# A helical minibinder against phospholipase A2

The binder covered a surface of starfish (Asteroidea) phospholipase A2 made of helices and loops, with a hydrophobic patch and a stretch of exposed backbone near the C-terminus. It was a 63-residue minibinder of two helices joined by a loop.

Target sequence: MKIFLLLVAVTLVSGKQIGTSNILQFNSMNACSVGISYSQAISDYLGYGCYCGFGGSGTPVDETDKCCETHDNCYKAATSNGCSMIDRYTIEYDYQTITGSDGKCQITCKAQADYDANDQDAQCKAFMCNCDREGAECFAKKRPTFNPKYIGWSNLFCWW

Starting binder: NEELKKKLKKEYLEKIKYVRKEYLELKEESKGKDSEKIDELYELALAIINRNYRISLKRVEKQ

Structure prediction before any mutation:
């Protein structure tokens, strides 16, 4: 029972044990790239503005939100890049994060050619990893625009 | 105001309906594969939608 395990382990928005799907891998990239905790990345970016999180509509509220619009569009292209509909949410790709001597997080996605030749999902894995890497790098670059007032922003306020 | 609260409730219910629809489709298509992962993602999505609704309500009530 996942709910009971979460009550013990994590005080996050969800209180859930963190899995290894690409959505949760993306959150790990965001945490490293921006330099914040895993739980803070969930709190900051899942439900931010008009495009960060579930759904997306209207005008992005700032440059941070534009990162999410771009990321959403990358995900829409997944089915043209070797992914099934379910893969967009469940694929587990290979990637590495390394904090260099300068304290900066480097995200490296495994290239399609480096996957096992028998891995039928290699194209999808590489594609989804790059979508997430670009999103995480965008969040880091645009972090100065981040405003907590846009956490939990209603789509009602996205049509101005 | 009360009209805005009604719109926020409608938005919330539509997001819940959407996520439930996606969840059921994923469970059917997976045929048992990744079932635990799909359940975890669903519970996370619900938690985020609930939190965001509460934040939006507080914003309206402070106006």
């Amino acid at each position: 029972m996942k709910i009971f395990l979460l009550l013990v382990a994590v005080t996050l928005v969800s209180g859930k044990q963190i899995g290894t799907s690409n959505i949760l891998q993306f959150n790990s990239m965001n945490a490293c790239s921006v330099g914040i905790s895993y739980s803070q990345a969930i709190s900051d970016y899942l439900g931010y503005g008009c495009y960060c999180g579930f759904g997306g509509s209207g005008t992005p509220v700032d440059e941070t939100d534009k990162c999410c619009e771009t990321h959403d569009n990358c995900y829409k292209a997944a089915t043209s890049n070797g992914c099934s509909m379910i893969d967009r949410y469940t694929i587990e790709y290979d990637y590495q994060t390394i904090t260099g001597s300068d304290g900066k997080c480097q995200i490296t996605c495994k290239a399609q050619a480096d996957y096992d030749a028998n891995d039928q999902d290699a194209q999808c894995k590489a594609f989804m990893c790059n979508c997430d890497r670009e999103g995480a790098e965008c969040f880091a670059k645009k972090r100065p625009t981040f405003n907590p007032k846009y956490i939990g922003w209603s789509n009602l306020f996205c049509w101005w | 105001n009360e009209e805005l609260k009604k719109k926020l409730k409608k938005e919330y219910l539509e997001k819940i309906k959407y996520v439930r629809k996606e969840y059921l489709e994923l469970k059917e298509e997976s045929k048992g594969k990744d079932s635990e992962k799909i359940d975890e993602l669903y519970e996370l999505a619900l938690a985020i939608i609930n939190r965001n609704y509460r934040i939006s309500l507080k914003r309206v009530e402070k106006q």

All structures and outcomes here were predicted by a model, and none was tested experimentally. Each round mutated the parent sequence, meaning the best design up to that point.

## The helix 2 face and the polar contacts of helix 1

Round 1 was E40R+R51K, both in helix 2. E40 had no steady target contact, while R51 hydrogen-bonded to the backbone of target S43 and L46. When assessed, the binder was predicted to perform like the parent sequence, which was kept. R40 grazed target V10, K51 bonded only to target S43, and binder K37 gained a bond to the backbone of target T20. The gain may have offset the loss.

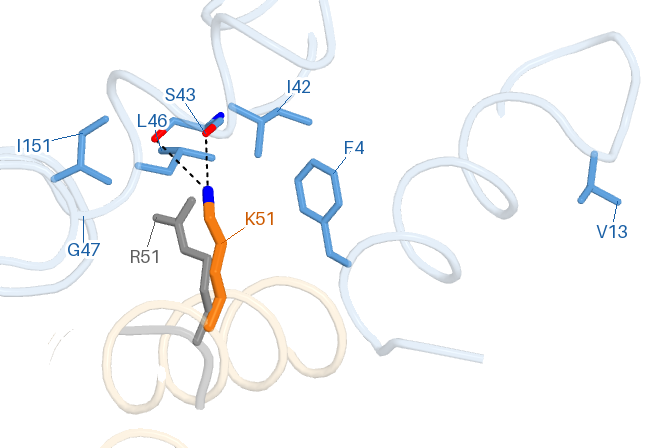
R51K near target S43, L46 and G47, with the old side chain in gray, the new one in orange and target residues in blue. These views use one predicted model apiece and draw its polar contacts as dashes; the text goes by what most predictions agree on, which may be fewer bonds.

Round 2 was K15E+L41N. K15 in helix 1 hydrogen-bonded to target N155, and L41 in helix 2 lay against target S21, I23 and Y89. Predicted binding by the variant trailed that of the parent sequence. The model could not place it reliably, so its contacts were unknown. A polar asparagine may have suited that largely hydrophobic site poorly, though the charge reversal at position 15 could also have mattered.

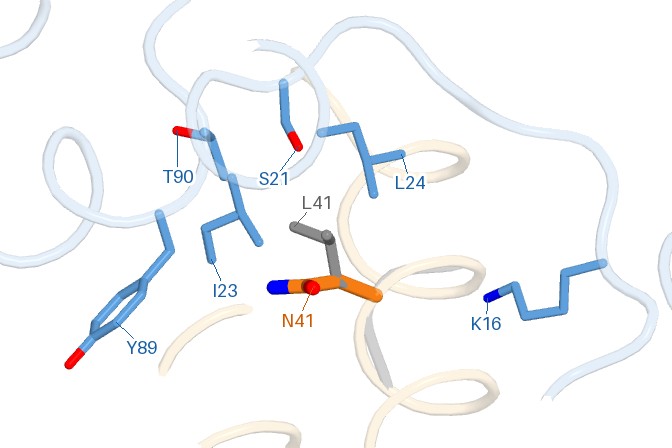
L41N, overlaid on the earlier design's pose, near target S21, I23 and Y89.

Round 3 was E11F+R59P. E11 in helix 1 hydrogen-bonded to target S154 and the backbone of N155, and R59 in helix 2 to the backbone of target K149, I151 and G152. Of the two sequences, the parent was by far the better predicted binder. No dependable complex emerged. Neither new side chain could form those bonds, and proline probably also disturbed the helix.

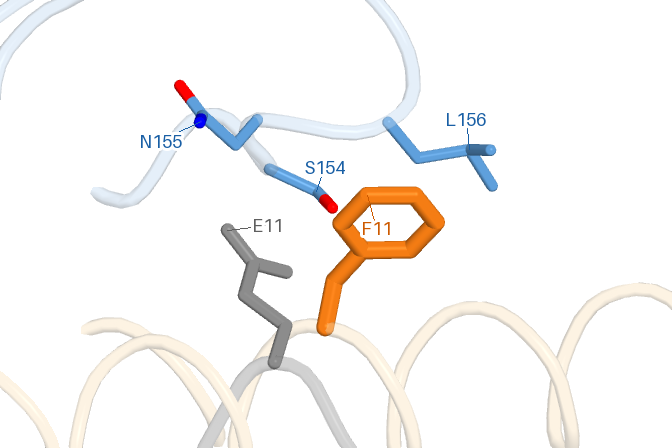
E11F beside target S154, N155 and L156.

Round 4 was K15E+I48R. K15 bonded to target N155, and I48, midway along helix 2, rested on target L46 and F54. Against the target, the pair made for a far worse predicted binder, whose placement was uncertain. Since K15E also appeared in round 2, the steeper drop suggested that a long, charged arginine fitted badly on this hydrophobic patch.

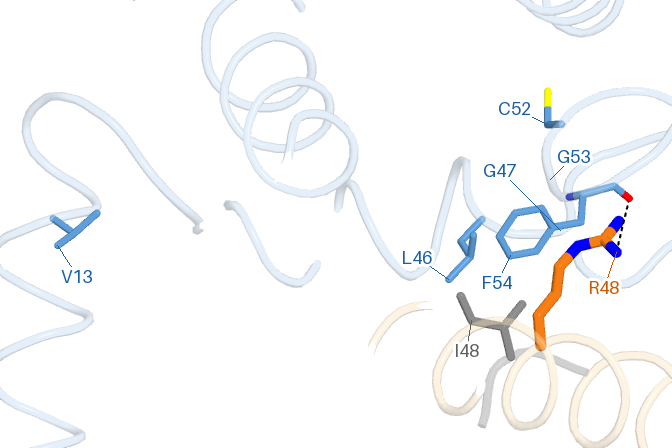
I48R near target L46, G47 and F54.

Round 5 was A45K, at a helix 2 alanine that touched target F54. On assessment, the binder was predicted to outperform the parent sequence, and A45K was carried forward. K45 still met target F54, but the binder shifted, bringing its K37, L44 and I55 against target T20, I23 and I151, respectively. Lysine can lay its methylene groups along an aromatic ring while leaving its charge in water, which may have favored the new seating.

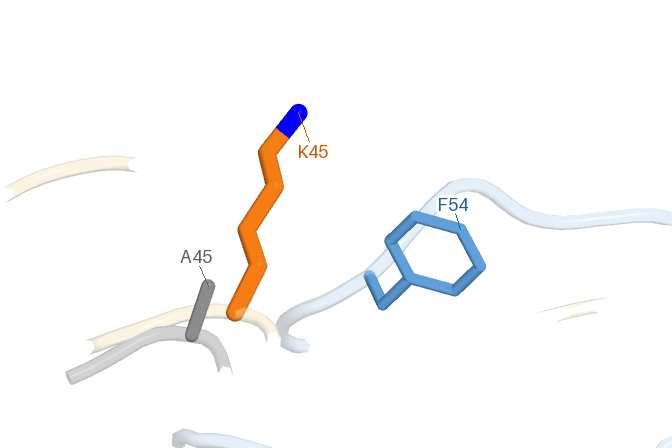
A45K beside target F54.

Round 6 was E11F alone, replacing the glutamate that bonded to target S154 and N155. Modelled binding fell short of that of the parent sequence. F11 leaned on target L156 and binder L41 reached target F54, but the glutamate's hydrogen bonds and the packing gained in round 5 were gone. Hydrophobic contact apparently could not replace a polar anchor here. The drop was milder than in round 3, hinting that R59P had added damage there, although the parents differed.

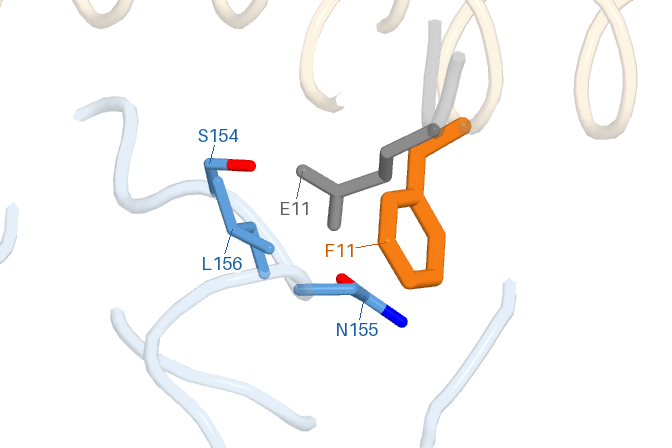
E11F with the target loop residues S154, N155 and L156.

Round 7 was K15M+L44M+I55K. K15 bonded to target N155, while in helix 2, L44 touched target I23 and I55 touched target I151 and G152. Between parent and variant, the prediction favored the parent by a wide margin. The variant had no trustworthy placement. Putting a charge at the hydrophobic position 55 was one plausible cause, but the mutations could not be separated.

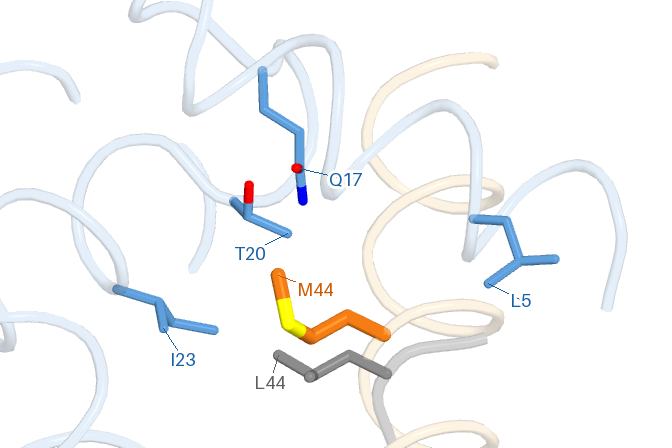
L44M near target Q17, T20 and I23.

## The binder's loop region and the surface around target G152

Round 8 was E40G+S56Q, both in helix 2. In this parent, E40 touched and hydrogen-bonded to target T20, and S56 bonded to the backbone of target G152. The pair made for a better predicted binder, and both mutations were carried forward. G40 only brushed target I18, while Q56 kept the backbone bond and reached target S154. Binder E11 and R51 gained packing against target N155 and I3, respectively, and binder K37 and I55 lost theirs against target T20 and I151. Glutamine's longer reach may have helped, but neither mutation was tried alone.

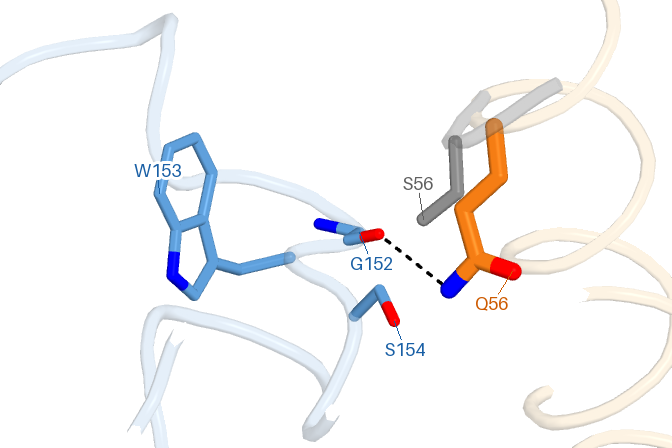
S56Q beside target G152, W153 and S154.

Round 9 was E29D, at a helix 1 residue that just reached target M85. Once assessed, the binder was expected to perform like the parent sequence, which stayed in place. The shorter D29 had no steady contact, suggesting that the glutamate had contributed little at this edge.

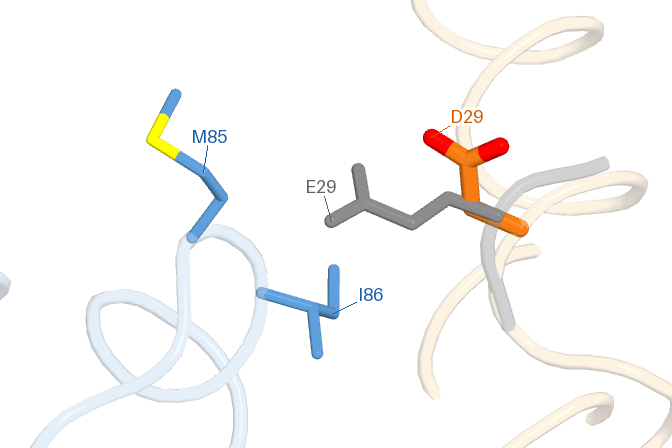
E29D near target M85 and I86.

Round 10 was D34T+I48L. D34 in the loop sat against target T90, and I48 against target L46 and F54. Computed binding resembled that of the parent sequence, and neither mutation was kept. T34 only skimmed target I86 and T90, L48 retained both partners, and binder E11 lost its packing with target N155. Unlike arginine, leucine seemed an adequate hydrophobic substitute at position 48.

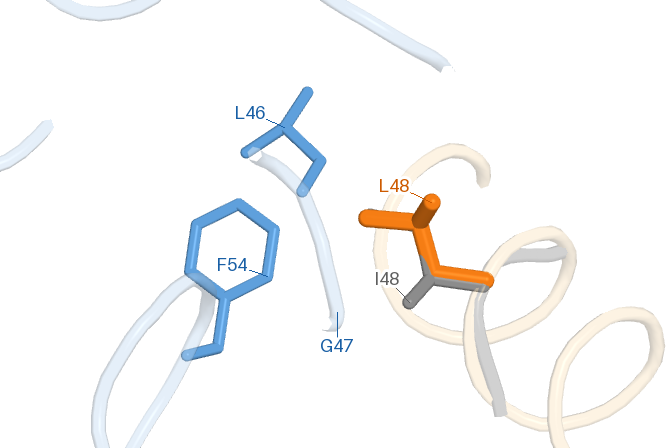
I48L with target L46, G47 and F54.

Round 11 was K7M+E29M+N52D. K7 in helix 1 lay on target L156, E29 grazed target M85, and N52 in helix 2 sat against target G152. Of the two sequences, the better predicted binder was the variant, which became the parent. M7 and D52 kept the same partners, M29 lightly touched target M85 and I86, and binder K37 gained a bond to the backbone of target T20. Methionine may have suited these hydrophobic neighbors better than charged residues did, but the contacts changed too little to assign credit.

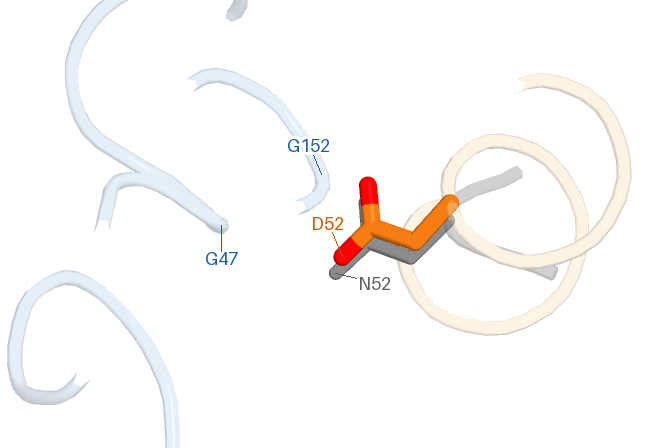
N52D near target G47 and G152.

## The patch around target F54 and the ends of the interface

Round 12 was E36A+K45I+D52L, all in helix 2. E36 had marginal contact with target Q17, K45 lay on target F54, and D52 on target G152. Against the target, these made for a far worse binder in the prediction. A36 and I45 kept the same partners, L52 spread onto target G47 and F54, and binder I49 also reached that ring. However, binder L44 left target F54, and binder R51 lost its bonds to the backbone of target S43 and L46. The added hydrophobic bulk may have displaced more useful contacts.

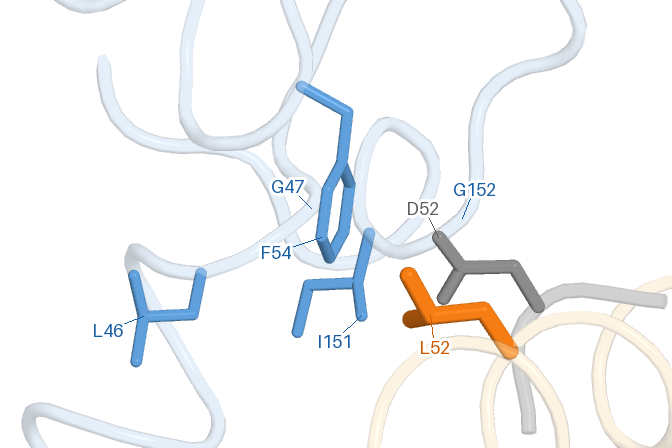
D52L among target G47, F54 and G152.

Round 13 was L8F, at a helix 1 leucine resting on target L156. The assessment predicted performance like that of the parent sequence, so L8 stayed. F8 touched target S154, L156 and F157, while binder K37 lost its bond to target T20. The wider contact brought no net benefit, perhaps because of that loss.

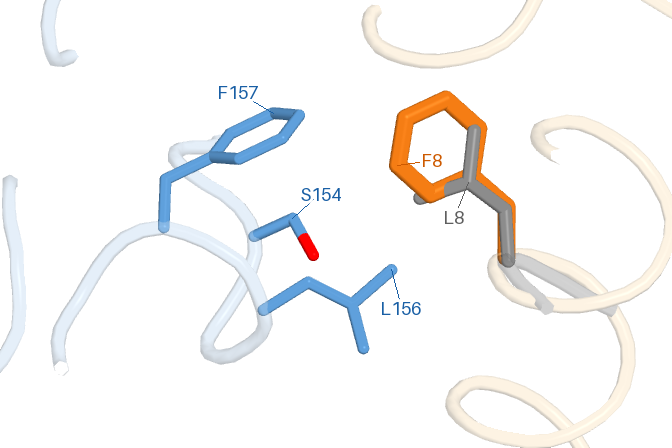
L8F beside target S154, L156 and F157.

Round 14 was I38R, early in helix 2, where isoleucine made only glancing contact with target I86 and T90. Predicted binding lagged behind that of the parent sequence. R38 settled against target I86, but binder E22 lost its hydrogen bond to target Y89, binder L26 left the same tyrosine, and binder D34 left target T90. The longer arginine probably crowded its neighbors away from the target.

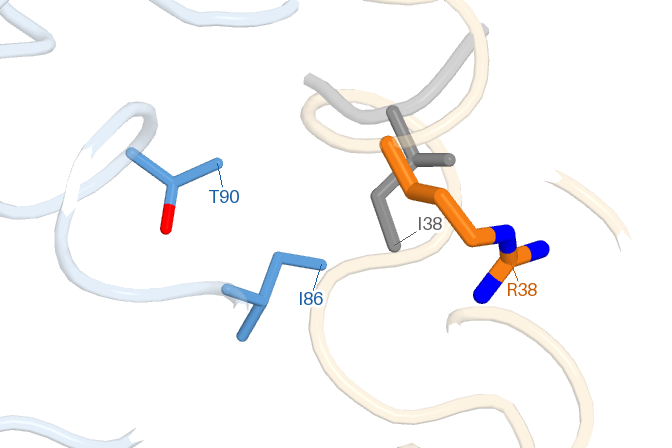
I38R near target I86 and T90.

Round 15 was E36N, at the glutamate that brushed target Q17. Of the parent and the variant, neither was the better predicted binder, and the parent was retained. N36 made only faint contact with target Q17 and I18, so the negative charge appeared dispensable.

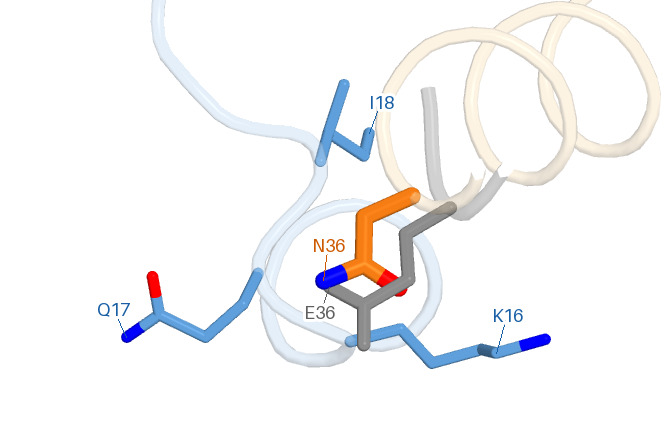
E36N near target K16, Q17 and I18.

Round 16 was E36H+R51L+R59F. E36 grazed target Q17, and R51 bonded to the backbone of target S43 and L46. R59 bonded to the backbone of target P148, K149 and I151 and also lay against that lysine. The combination made for a much worse predicted binder, with no reliable bound structure. Removing the arginines' hydrogen-bond donors was the likeliest cause, although H36 could not be excluded.

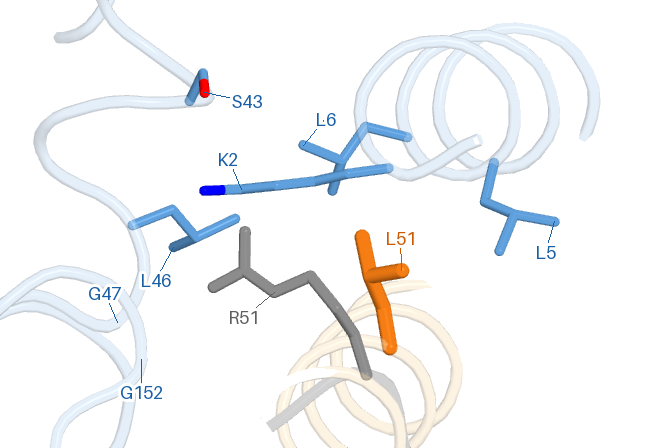
R51L near target S43, L46 and G47.

Round 17 was M7I+E36D+K45I. M7 touched target L156, E36 skimmed target Q17, and K45 lay on target F54. When assessed, the binder was predicted to underperform the parent sequence by a large margin. Each new residue kept its predecessor's partner, and binder Y18 and V19 moved onto target F54. Meanwhile, binder L4, E22 and L44 lost interactions with target F157, Y89 and F54, respectively. K45I was shared with round 12, where L44 also left the ring, so a β-branched residue at position 45 may have upset the seating, though it was never tested alone.

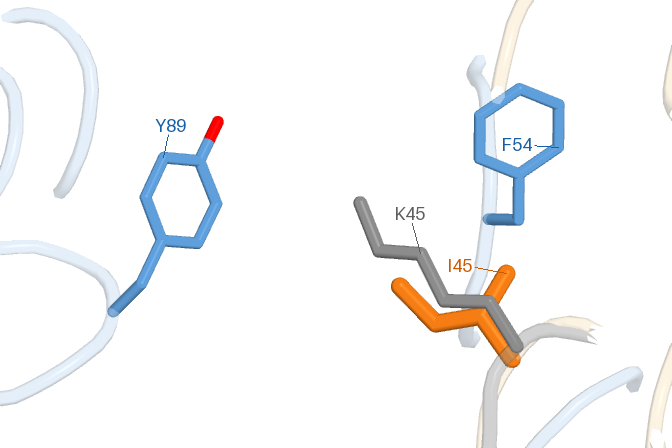
K45I with target F54 and Y89.

## The interface as a whole

The best design came from round 11 and carried K7M+E29M+E40G+A45K+N52D+S56Q. It was predicted to bind far better than the starting binder, and its interface was modelled with confidence.

Final binder: NEELKKMLKKEYLEKIKYVRKEYLELKEMSKGKDSEKIDGLYELKLAIINRDYRIQLKRVEKQ

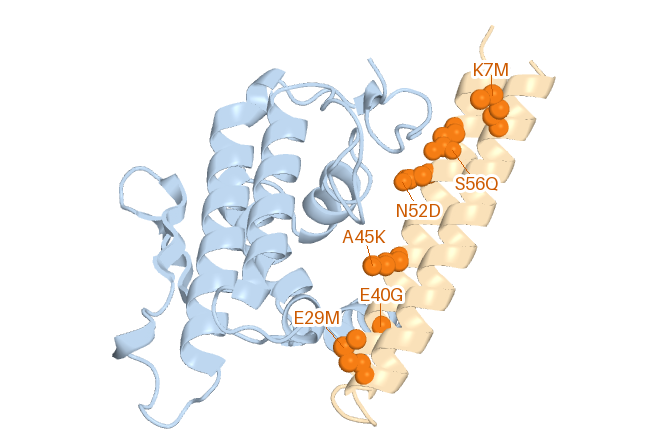
The whole final complex, with the target in pale blue, the binder in pale orange and side chains that differ from the start as orange spheres.

The predictions favored a hydrophobic center held between polar anchors. At the center, binder L44 and I48 covered target L46 and F54, and binder L41 met target Y89. Leucine also appeared acceptable at position 48. At position 45, lysine was favored over alanine, the only gain traced to a single mutation.

The anchors called for hydrogen-bonding side chains. Binder R51, Q56 and R59 engaged the target's exposed backbone, with lysine apparently tolerated at position 51, and binder E11 held target S154 and N155. At one end, binder L4, M7 and L8 supplied hydrophobic cover for target L156 and F157. At the other, binder E22, L26, D34 and K37 gathered around target Y89 and T90, while binder positions 29 and 36 accepted modest changes.

The predictions disfavored phenylalanine at binder position 11 and arginine at 38. Less certainly, because the mutations came in combinations, they argued against polar or charged residues at 41, 48 and 55, isoleucine at 45, replacing K15, and nonpolar residues at 51 and 59. Extra hydrophobic contact was not favored when it came at the cost of the anchoring hydrogen bonds.